The most distinctive residue of this site is a glutamate set between two prolines, in a loop of the target where acids and prolines alternate. The target is a bacterial DUF3489 domain-containing protein, and the binder is a nanobody. Every structure and outcome described here is a model's prediction, and none has been tested at the bench.

Target sequence: MRIYVIGNDGITLCREPLATVTEGEIAVTSKEELQAAPLSGKRLLALWNALPGVEKRKKVGDRAVLIDELWSAIEALPDPEPEPDPESEPDAKRPSKQDAVIAMLRRPEGATVHEVASAMGSQRHTVRGLFSGTLKKKLGLTLASAQEERGRVYRIAEPATA

Starting binder sequence: QVQLVESGGGLVQAGASLRLSCAASGSPIFAYNGRMGWYRQAPGKQRELVAAIRSRGGSTNYADSVKGRFTISRDRAKNMVYLQMNSLKPEDTAVYYCNFRLRGLIGNIDSWGQGTQVTVSS

A model of the two together, with the target as the first chain:
């Protein structure tokens, strides 16, 4: 679905049905709807002059011709890309071993020392040292554990909600 | 024209929780393929991303320093975005800003709120 929403700051593309159109905005889906829309010639000229790569105009000229040319130019524009996800840190995009362990312990099922060791390719004593030294001491995370059928399962515990 | 107003800031002790709210008006922000975000700025530092959520689809991104402690969420019907902040630390002290970004066919939207202060004492 392609709905062109004409606002004060330009034209946005809406991909789903609008329940309401914001006051001051005009939604159109065709050239015929643009022709019928309550847009002044001054507003249409401003939209034309905002297009990339056009020859700027000072006069509206023939309204029907301006609308025809404007619609053709709008249809020729590539669809806008979604706003990109923000990068937190380029060198840290890939989770570290520490981040991967934290993620495992945050899962509802938690993880045993054996499961963490297998996932990281590490010895169990290295994993135990990570739990006690890094996660508890340096990062201040609270680790809870319980005996289950698959062994002692560790989870990151959060404080009770206030 | 999108207007954003933050609320819910305050002074709290380390380890406490706060929930920030961002009310959007002037446009149904979740009908578009844009992005809402929370940013923060501590004294003498540059503004930094805290959390973001896509207006459509609801996928989220978090700064590493807040992962597991903060949760961004939305209410499409109320045109609102929230930031649940748990296990607060003194280093979370900052002014928190709500942001909406959308790439248009003509023009882009990049709207900011006025900010709300969060102070976490040790």
């Amino acid at each position: 679905m392609r709905i062109y929403v004409i606002g004060n700051d330009g034209i946005t593309l809406c991909r789903e049905p609008l329940a309401t159109v914001t006051e001051g905005e005009i939604a159109v889906t065709s050239k015929e709807e643009l022709q019928a829309a309550p847009l002044s010639g001054k507003r249409l000229l401003a939209l034309w002059n905002a297009l990339p790569g056009v020859e700027k105009r000072k006069k509206v000229g023939d309204r029907a011709v301006l609308i025809d040319e404007l619609w053709s130019a709008i249809e020729a524009l590539p669809d806008p890309e979604p706003e990109p996800d923000p990068e937190s840190e380029p060198d840290a995009k890939r989770p570290s071993k520490q981040d991967a362990v934290i993620a495992m312990l945050r899962r509802p099922e938690g993880a045993t020392v054996h499961e963490v060791a297998s996932a990281m390719g590490s010895q169990r004593h290295t994993v135990r040292g990570l739990f006690s030294g890094t996660l508890k001491k340096k990062l201040g995370l609270t680790l809870a554990s319980a005996q289950e059928e698959r062994g002692r399962v560790y989870r990151i515990a959060e404080p009770a909600t206030a | 024209q999108v207007q954003l107003v933050e609320s819910g800031g305050g002074l709290v002790q380390a380890g406490a929780s706060l929930r920030l709210s961002c009310a959007a008006s002037g446009s149904p922000i979740f009908a578009y393929n844009g992005r809402m975000g929370w940013y923060r700025q501590a004294p003498g530092k540059q503004r930094e991303l805290v959390a973001a959520i896509r207006s459509r689809g609801g996928s989220t991104n978090y700064a590493d320093s807040v992962k597991g402690r903060f949760t961004i969420s939305r209410d499409r019907a109320k045109n609102m975005v929230y930031l649940q902040m748990n296990s607060l630390k003194p280093e979370d002290t900052a002014v928190y800003y709500c942001n909406f970004r959308l790439r248009g066919l003509i023009g882009n939207i990049d709207s900011w709120g006025q900010g709300t202060q969060v102070t976490v004492s040790s």

Numbering runs sequentially along each chain as shown, not by an antibody scheme. The glutamate is target Glu83. In the starting model, binder Arg35, Arg54, Arg101 and Arg103 gather around it and its neighbors Pro84 and Asp85. Binder Arg56 and Arg76 pair with target Glu16. In CDR3, binder Leu105 and Ile106 lie on a greasy patch around target Ile11, and both bond to its backbone through their own.

The first variant carries Ser27Leu and Ala31Tyr, both in CDR1. Ser27 grazes target Thr22 and Glu25, while Ala31 lightly touches target Cys14, Arg15, Glu16 and Leu18. Entry note: this variant is predicted to bind the target less tightly than the incumbent, which stays the starting design. Leu27 does no more than Ser27 did. Tyr31 packs against Glu16 and Leu18, but binder Arg56 loses its packing on Glu16 and binder Asn61 its packing on Pro86. The added bulk of Tyr31 may crowd its neighbors.

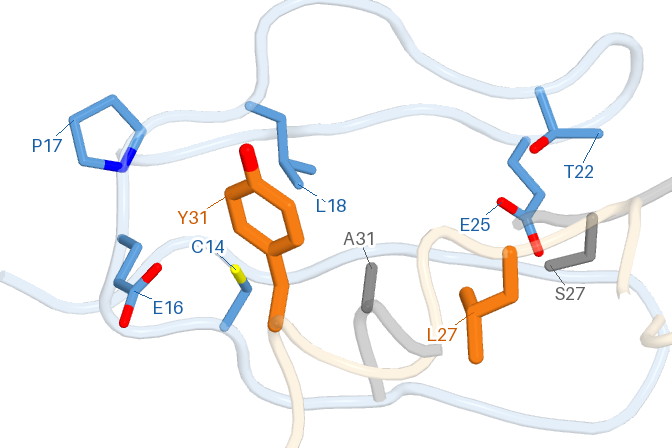
Close-up of Ala31Tyr and Ser27Leu, with the old side chains gray, the new ones orange and target residues including Glu16, Leu18 and Thr22 blue. The close-ups each come from a single predicted structure, whose polar contacts are dashed; the text counts only contacts that most of the models share.

Next come Arg35Thr in CDR1 and Asn61Val in CDR2. Arg35 packs on target Glu83 and Pro86, and its side chain hydrogen-bonds to the backbone of Pro84. Asn61 packs on Asp85 and Pro86. Entry type: variant. Change: Arg35Thr with Asn61Val. Predicted verdict: destabilizing for binding, so the starting design remains the incumbent. Thr35 keeps only Pro86, and Val61 merely brushes it. Binder Arg101 picks up a salt bridge with target Glu89. A likely reason is that two polar side chains, one of them charged, are lost beside an acidic loop.

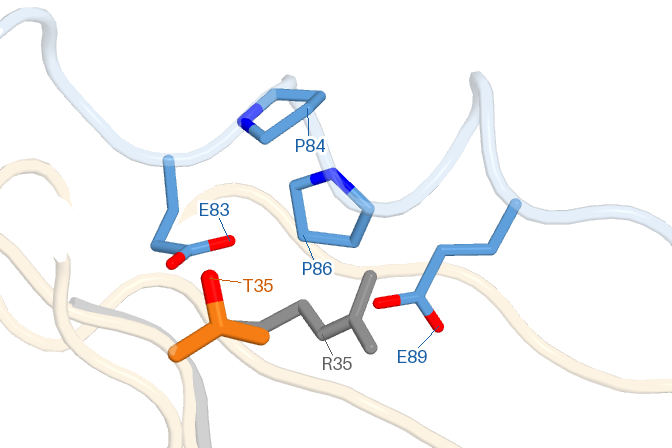
Close-up of Arg35Thr, with target Glu83, Pro84, Pro86 and Glu89 drawn.

Arg56Tyr in CDR2 is paired with Arg101Asn in CDR3. Arg56 packs on target Glu16 and forms a salt bridge with it; Arg101 packs on Glu83. Given these swaps, the variant is expected to surpass the incumbent in binding the target, and it becomes the new incumbent. Tyr56 packs on target Arg15 and Glu16, and its side chain hydrogen-bonds to the backbone of Arg15. Asn101 still packs on Glu83. Binder Arg103 gains contacts with Glu81 and Glu83, while Ala52 and Asn61 come away from Pro86. Tyrosine may suit this spot because it can pack broadly and still hydrogen-bond, though the pair cannot be split.

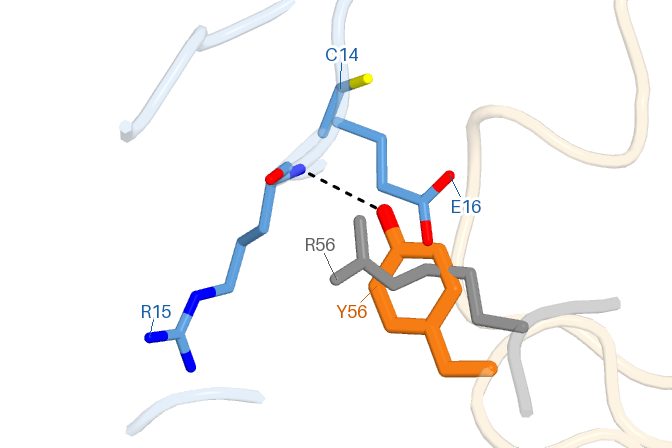
Close-up of Arg56Tyr, with target Cys14, Arg15 and Glu16 drawn.

On that background, the next variant makes Asn61Asp in CDR2 and Gly104Ala in CDR3. Asn61 now packs on target Asp85, and Gly104 lies lightly against Ile11, Thr12 and Pro80. Once both swaps are made, the binder is predicted to grip the target far more loosely than the incumbent does, so neither is kept. Asp61 packs on Pro86 but sits near Asp85 and Glu87. Ala104 packs on Thr12, and binder Arg103 loses its hydrogen bond to the backbone of Glu81. Repulsion between like charges around Asp61 is a plausible cause, with Ala104 a possible contributor.

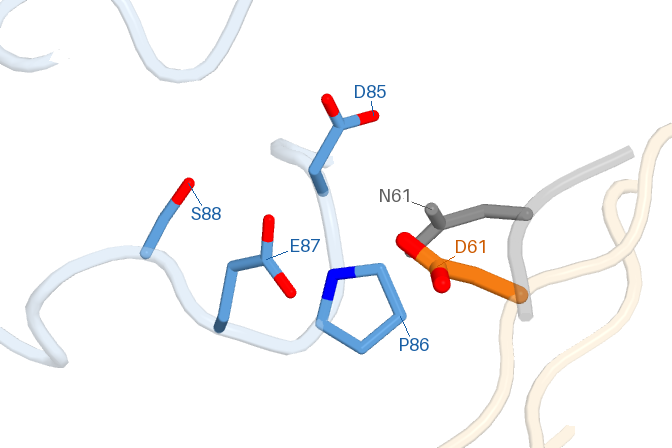
Close-up of Asn61Asp, with target Asp85, Pro86 and Glu87 among the residues drawn.

Gly26Asp in CDR1 joins Gly104Tyr in CDR3. The backbone of Gly26 hydrogen-bonds to target Thr22, and Gly104 makes the same light contacts as before. The variant, set against the incumbent, is predicted to be a much weaker binder of the target, and the incumbent stands. The model does not settle on a reliable placement, so there are no new contacts to read. One possibility is that a large ring at 104 does not fit where glycine lies close to the target.

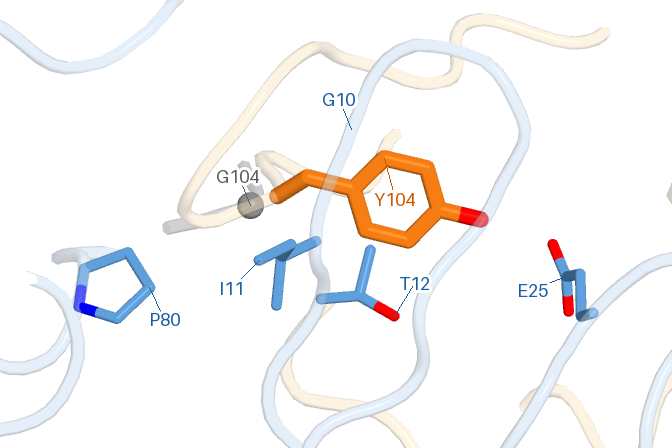
Close-up of Gly104Tyr, with target Ile11, Thr12 and Pro80 among the residues drawn.

The next pair is Tyr32Met in CDR1 and Leu105Asn in CDR3. Tyr32 packs on target Val5, Thr12, Cys14 and Leu18. Leu105 packs on Tyr4, Ile11, Leu13, Leu77 and Pro80, and pairs backbone to backbone with Ile11. Computed Tyr32Met with Leu105Asn vs. the incumbent: outcome strongly negative for binding, and the swaps are dropped. Again the predicted placement is too uncertain to give contacts. Polar asparagine is probably a poor match for the mostly greasy surface that Leu105 covers, but the loss of Tyr32 may matter too.

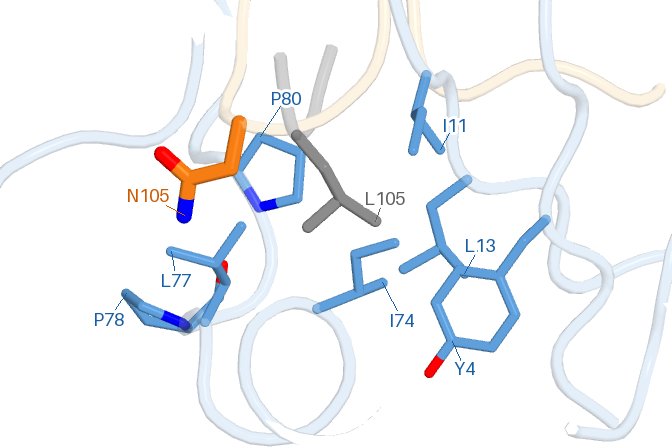
Close-up of Leu105Asn, with target Tyr4, Ile11, Leu13 and Leu77 among the residues drawn.

Two CDR1 swaps follow, Gly26Leu and Tyr32Phe. Gly26 offers its backbone hydrogen bond to target Thr22, and Tyr32 has the four packing partners just described. Entry note: the variant is predicted to bind the target less tightly than the incumbent, which is retained. Leu26 only grazes Thr22, Phe32 packs on Cys14 alone, and the whole pose shifts. Binder Arg103 gains a backbone hydrogen bond to Glu83 and packs on Pro84, but gives up the backbone of Glu81; Asn61 and Asn101 lose their acidic partners. Phe32 keeps the ring but lacks tyrosine's hydroxyl, which may be part of the cost.

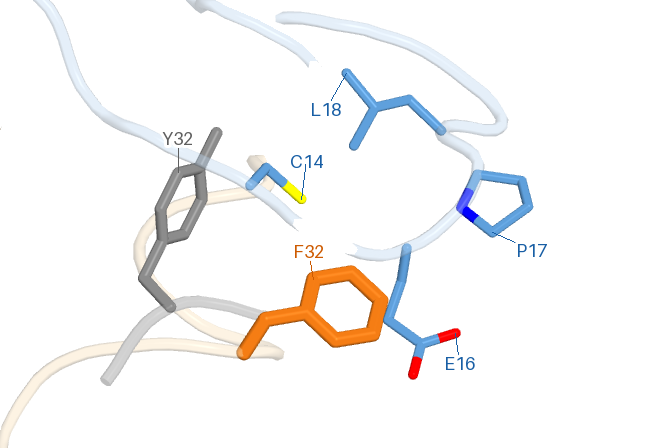
Close-up of Tyr32Phe, with target Cys14, Glu16 and Leu18 among the residues drawn.

Tyr56Asn is then tried with Gly104Ile. Tyr56 packs on target Arg15 and Glu16 and bonds to the backbone of Arg15; Gly104 still rests lightly on Ile11, Thr12 and Pro80. Entry type: variant. Change: Tyr56Asn with Gly104Ile. Predicted verdict: strongly destabilizing for binding, and the incumbent is unchanged. No dependable pose emerges, so contacts cannot explain the result. The bulk of isoleucine in glycine's place is one suspect, and the loss of the tyrosine ring is another.

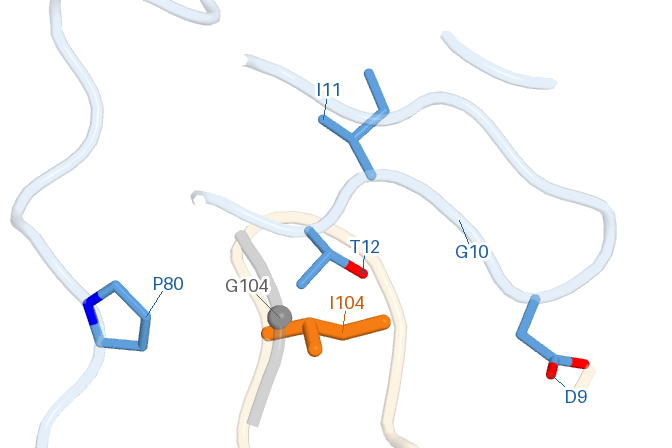
Close-up of Gly104Ile, with target Gly10, Ile11, Thr12 and Pro80 among the residues drawn.

The following variant combines Pro28Leu in CDR1 with Asn101Arg in CDR3, the latter restoring the starting residue. Pro28 packs on target Leu18, and Asn101 packs on Glu83. Given these swaps, the variant is expected to surpass the incumbent in binding the target, and both are carried forward. Leu28 now packs on Thr12, while Arg101 packs on Glu83 and forms salt bridges with Glu83 and Glu89. The pose shifts: binder Ser25 and Ser27 gain hydrogen bonds to Thr22 and the backbone of Ala19, while Gly26 loses its bond to Thr22 and Tyr32 leaves Thr12 and Cys14. The new opposite-charge pairs are a reasonable explanation, but Leu28 may share the credit.

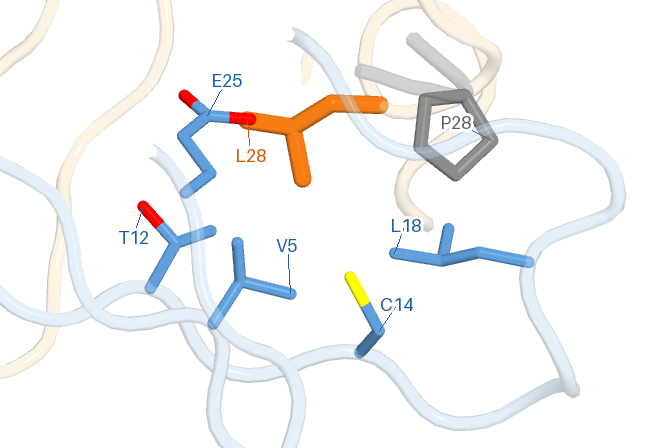
Close-up of Pro28Leu, with target Val5, Thr12, Cys14 and Leu18 among the residues drawn.

In this new incumbent, Ser27Arg in CDR1 is tested with Asp110Thr in CDR3. The side chain of Ser27 hydrogen-bonds to the backbone of target Ala19 and Thr20, and its backbone pairs with that of Thr20. Asp110 has no steady contact with the target. Once these swaps are made, the binder is predicted to grip the target far more loosely than the incumbent does, so the incumbent holds. The model gives no trustworthy placement. Arginine may simply be too large for a spot where small serine is so closely engaged.

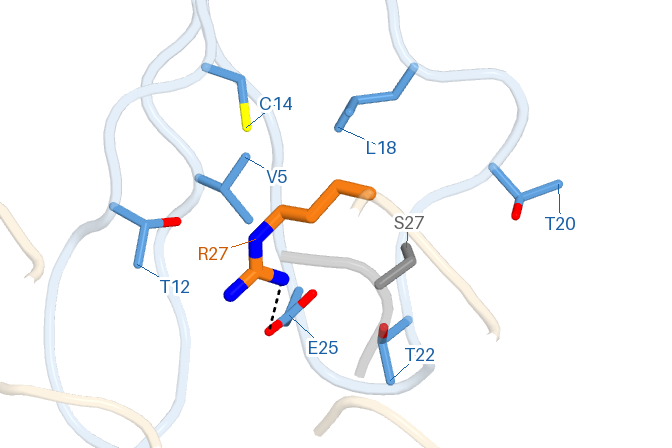
Close-up of Ser27Arg, with target Leu18, Thr20 and Thr22 among the residues drawn.

Tyr32Asn and Asn33Gln change neighboring CDR1 positions. Tyr32 now packs on target Leu13 and Arg15, and its side chain hydrogen-bonds to the backbone of Pro80. Asn33 packs on Pro82 and pairs backbone to backbone with Glu83. The variant, set against the incumbent, is predicted to be a weaker binder of the target, and is set aside. Asn32 bonds to the backbone of Leu13 and Cys14 and packs on Cys14, while Gln33 keeps both of its predecessor's contacts. Binder Gln1, Ser27 and Ala31 even gain some. The lost aromatic surface at 32 may outweigh these gains.

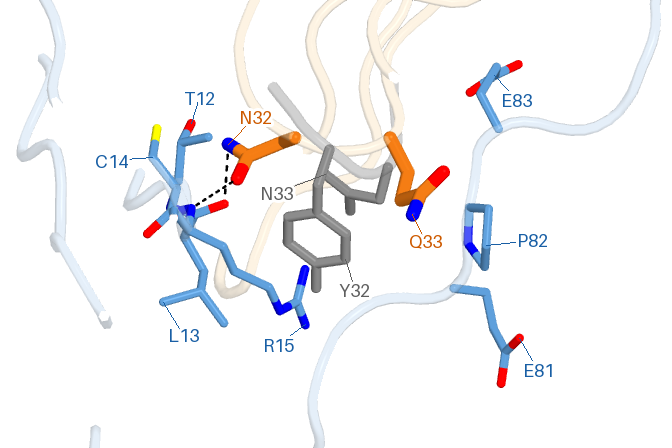
Close-up of Tyr32Asn and Asn33Gln, with target Leu13, Cys14, Pro82 and Glu83 among the residues drawn.

Ser27Glu and Asn33Leu revisit CDR1. Ser27 still bonds to Ala19 and Thr20, and Asn33 to Pro82 and Glu83, as in the incumbent. Computed Ser27Glu with Asn33Leu vs. the incumbent: outcome strongly negative for binding, and neither swap is kept. Glu27 packs on target Leu18 and Ala19 and keeps hydrogen bonds to Ala19 and Thr20. Leu33 packs on Pro80 and Pro82 but loses the backbone pairing with Glu83. The pose shifts, and binder Leu28, Tyr32 and Arg35 each lose a contact. The broken pairing at 33 may account for part of the drop.

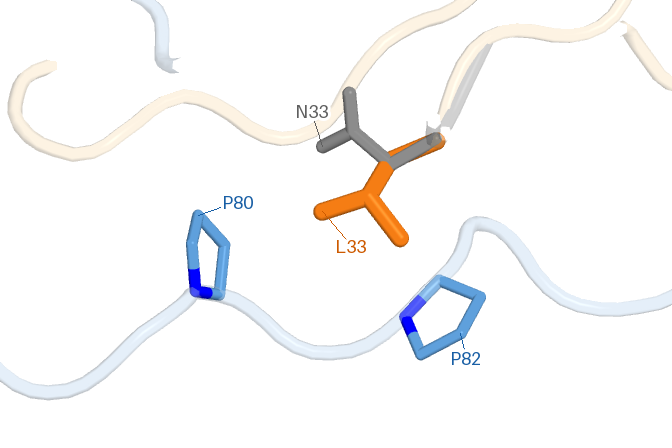
Close-up of Asn33Leu, with target Pro80 and Pro82 drawn.

Leu105Phe and Ile106Leu both alter the greasy tip of CDR3. Leu105 covers target Tyr4, Ile11, Leu13, Leu77 and Pro80; Ile106 packs on Gly10, Ile11, Ala50 and Leu51. Each also pairs with the backbone of Ile11. Entry note: the variant is predicted to bind the target far less tightly than the incumbent, which remains in place. Phe105 keeps every old contact and adds Thr12, Pro78 and Asp79, and Leu106 matches Ile106. Contacts in CDR1 rearrange as the pose shifts. The contacts do not explain so large a drop; a strained fit from the new side-chain shapes is only a guess.

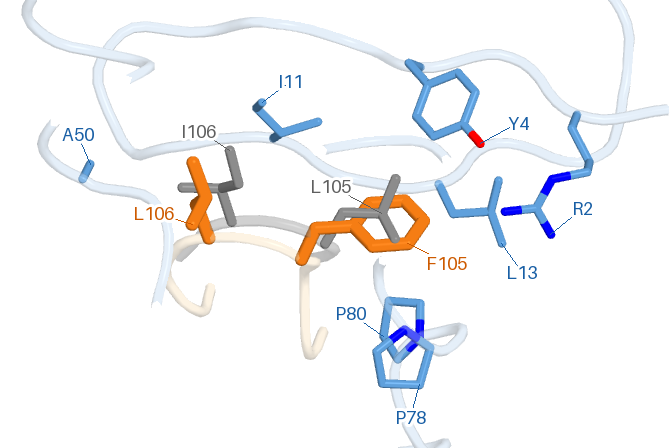
Close-up of Leu105Phe and Ile106Leu, with target Tyr4, Ile11, Leu13 and Ala50 among the residues drawn.

Arg54Val in CDR2 is paired with Asp110Glu in CDR3. The side chain of Arg54 hydrogen-bonds to the backbone of target Glu83, and it packs on and forms a salt bridge with Asp85. Asp110 touches nothing steadily. Entry type: variant. Change: Arg54Val with Asp110Glu. Predicted verdict: destabilizing for binding, so the incumbent stays. Val54 packs on Pro86, and Glu110 is as idle as Asp110. Binder Tyr32, Arg103 and Ile109 gain packing, but Asn33 loses Pro82 and Glu83, and Leu28 loses Thr12. Losing a positive charge opposite Asp85 is the likeliest cause.

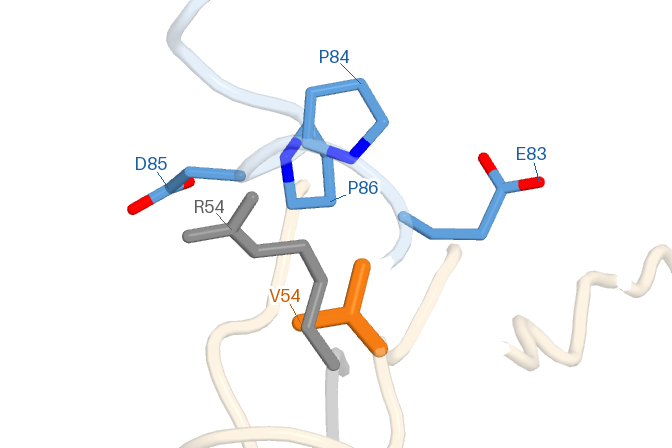
Close-up of Arg54Val, with target Glu83, Pro84, Asp85 and Pro86 drawn.

Ser27Asn comes with Ile109Glu in CDR3. Ser27 has its hydrogen bonds to target Ala19 and Thr20, and Ile109 barely reaches Thr12. Given these swaps, the variant is expected to fall far short of the incumbent in binding the target, and neither is adopted. Asn27 packs on Leu18 but no longer makes those hydrogen bonds, and Glu109 has no steady contact. Binder Ser25 loses its packing on Thr22, while Arg103 gains packing on Pro84. The lost bonds at 27 fit the result, though the new acid at 109 may also hurt.

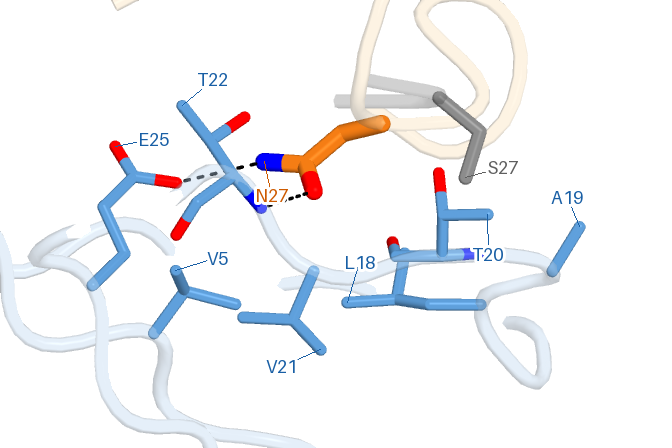
Close-up of Ser27Asn, with target Leu18, Ala19, Thr20 and Thr22 among the residues drawn.

Tyr56Arg, which restores the starting residue, is combined with Gly104Leu. In the incumbent, Tyr56 packs on target Pro82, and Gly104 lies lightly against Ile11, Thr12 and Pro80. Once these swaps are made, the binder is predicted to grip the target far more loosely than the incumbent does, and the incumbent is kept. The placement is too uncertain to yield contacts. Leucine's bulk at 104 is a possible cause, but the swap at 56 cannot be cleared.

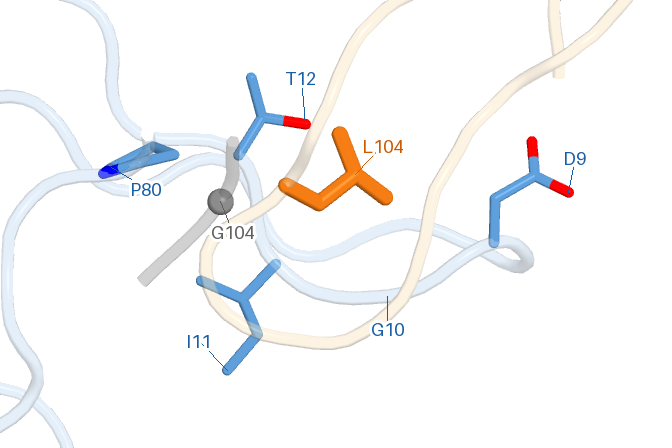
Close-up of Gly104Leu, with target Gly10, Ile11, Thr12 and Pro80 among the residues drawn.

Asn61Trp in CDR2 is tried with Arg101Lys in CDR3. Asn61 packs on target Pro86 and hydrogen-bonds to Glu87; Arg101 packs on Glu83 and forms salt bridges with Glu83 and Glu89. The variant, set against the incumbent, is predicted to be an equivalent binder of the target, so the incumbent is not replaced. Trp61 packs on Pro86 and Glu87. Lys101 still packs on Glu83 but without the salt bridges, and binder Ala52 loses Pro86. Wider aromatic packing may offset the weaker charge pairing.

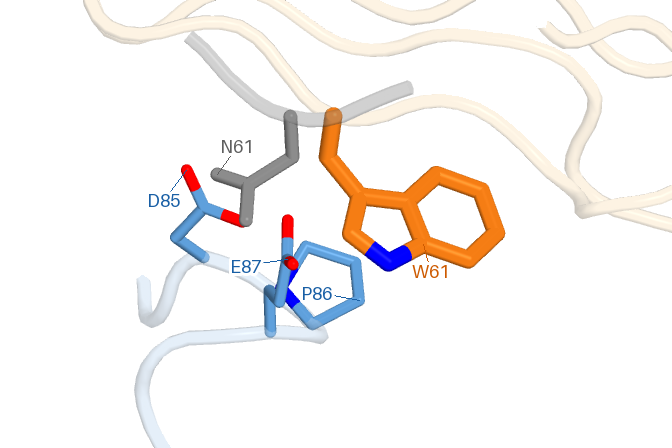
Close-up of Asn61Trp, with target Asp85, Pro86 and Glu87 drawn.

The best design overall is therefore the variant that brought in Pro28Leu and Asn101Arg on top of Arg56Tyr. Since Arg101 is also the starting residue, it differs from the start only by Pro28Leu and Arg56Tyr. It is predicted to bind far better than the start, with moderate confidence in its interface.

Final binder sequence: QVQLVESGGGLVQAGASLRLSCAASGSLIFAYNGRMGWYRQAPGKQRELVAAIRSYGGSTNYADSVKGRFTISRDRAKNMVYLQMNSLKPEDTAVYYCNFRLRGLIGNIDSWGQGTQVTVSS

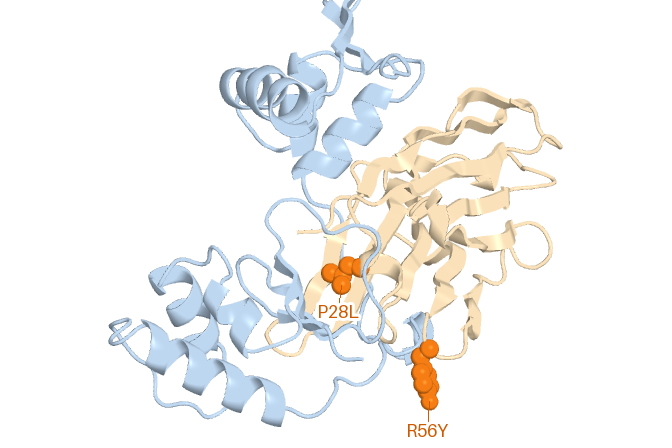
The whole final complex, with the target pale blue, the binder pale orange and the side chains that differ from the start, Leu28 and Tyr56, as orange spheres.

What this target wants, as far as the predictions go, is positive charge against its acidic loop and a compact greasy tip on its strand. They favor keeping arginine at binder 35 and 54, facing Glu83 to Asp85; the variants that removed either did worse, each alongside another swap. Position 101 is more forgiving: arginine makes the salt bridges, but asparagine and lysine both appear in variants that held up. At 61, asparagine or tryptophan looks acceptable, while aspartate brings a like charge close to the target's acids.

In CDR3, the predictions favor leucine at 105 and isoleucine at 106 on the patch around Ile11; neither a polar residue nor a larger ring at 105 held up. Glycine at 104 looks worth keeping, since alanine, tyrosine, isoleucine and leucine all came with large predicted losses, though always beside a second swap. In CDR1, small serine at 27 suits the hydrogen bonds to Ala19 and Thr20, and tyrosine at 32 outlasted methionine, phenylalanine and asparagine. Asparagine at 33 pairs with Glu83 and is best left alone. Leucine at 28 and tyrosine at 56 both arrived in improved pairs, so each is favored without being proven separately.

The main things to avoid are acids facing the acidic loop, bulk at 104 or 27, and polar groups on the greasy patch. More contacts alone are a poor guide: phenylalanine at 105 gained several, and its variant still fell far behind.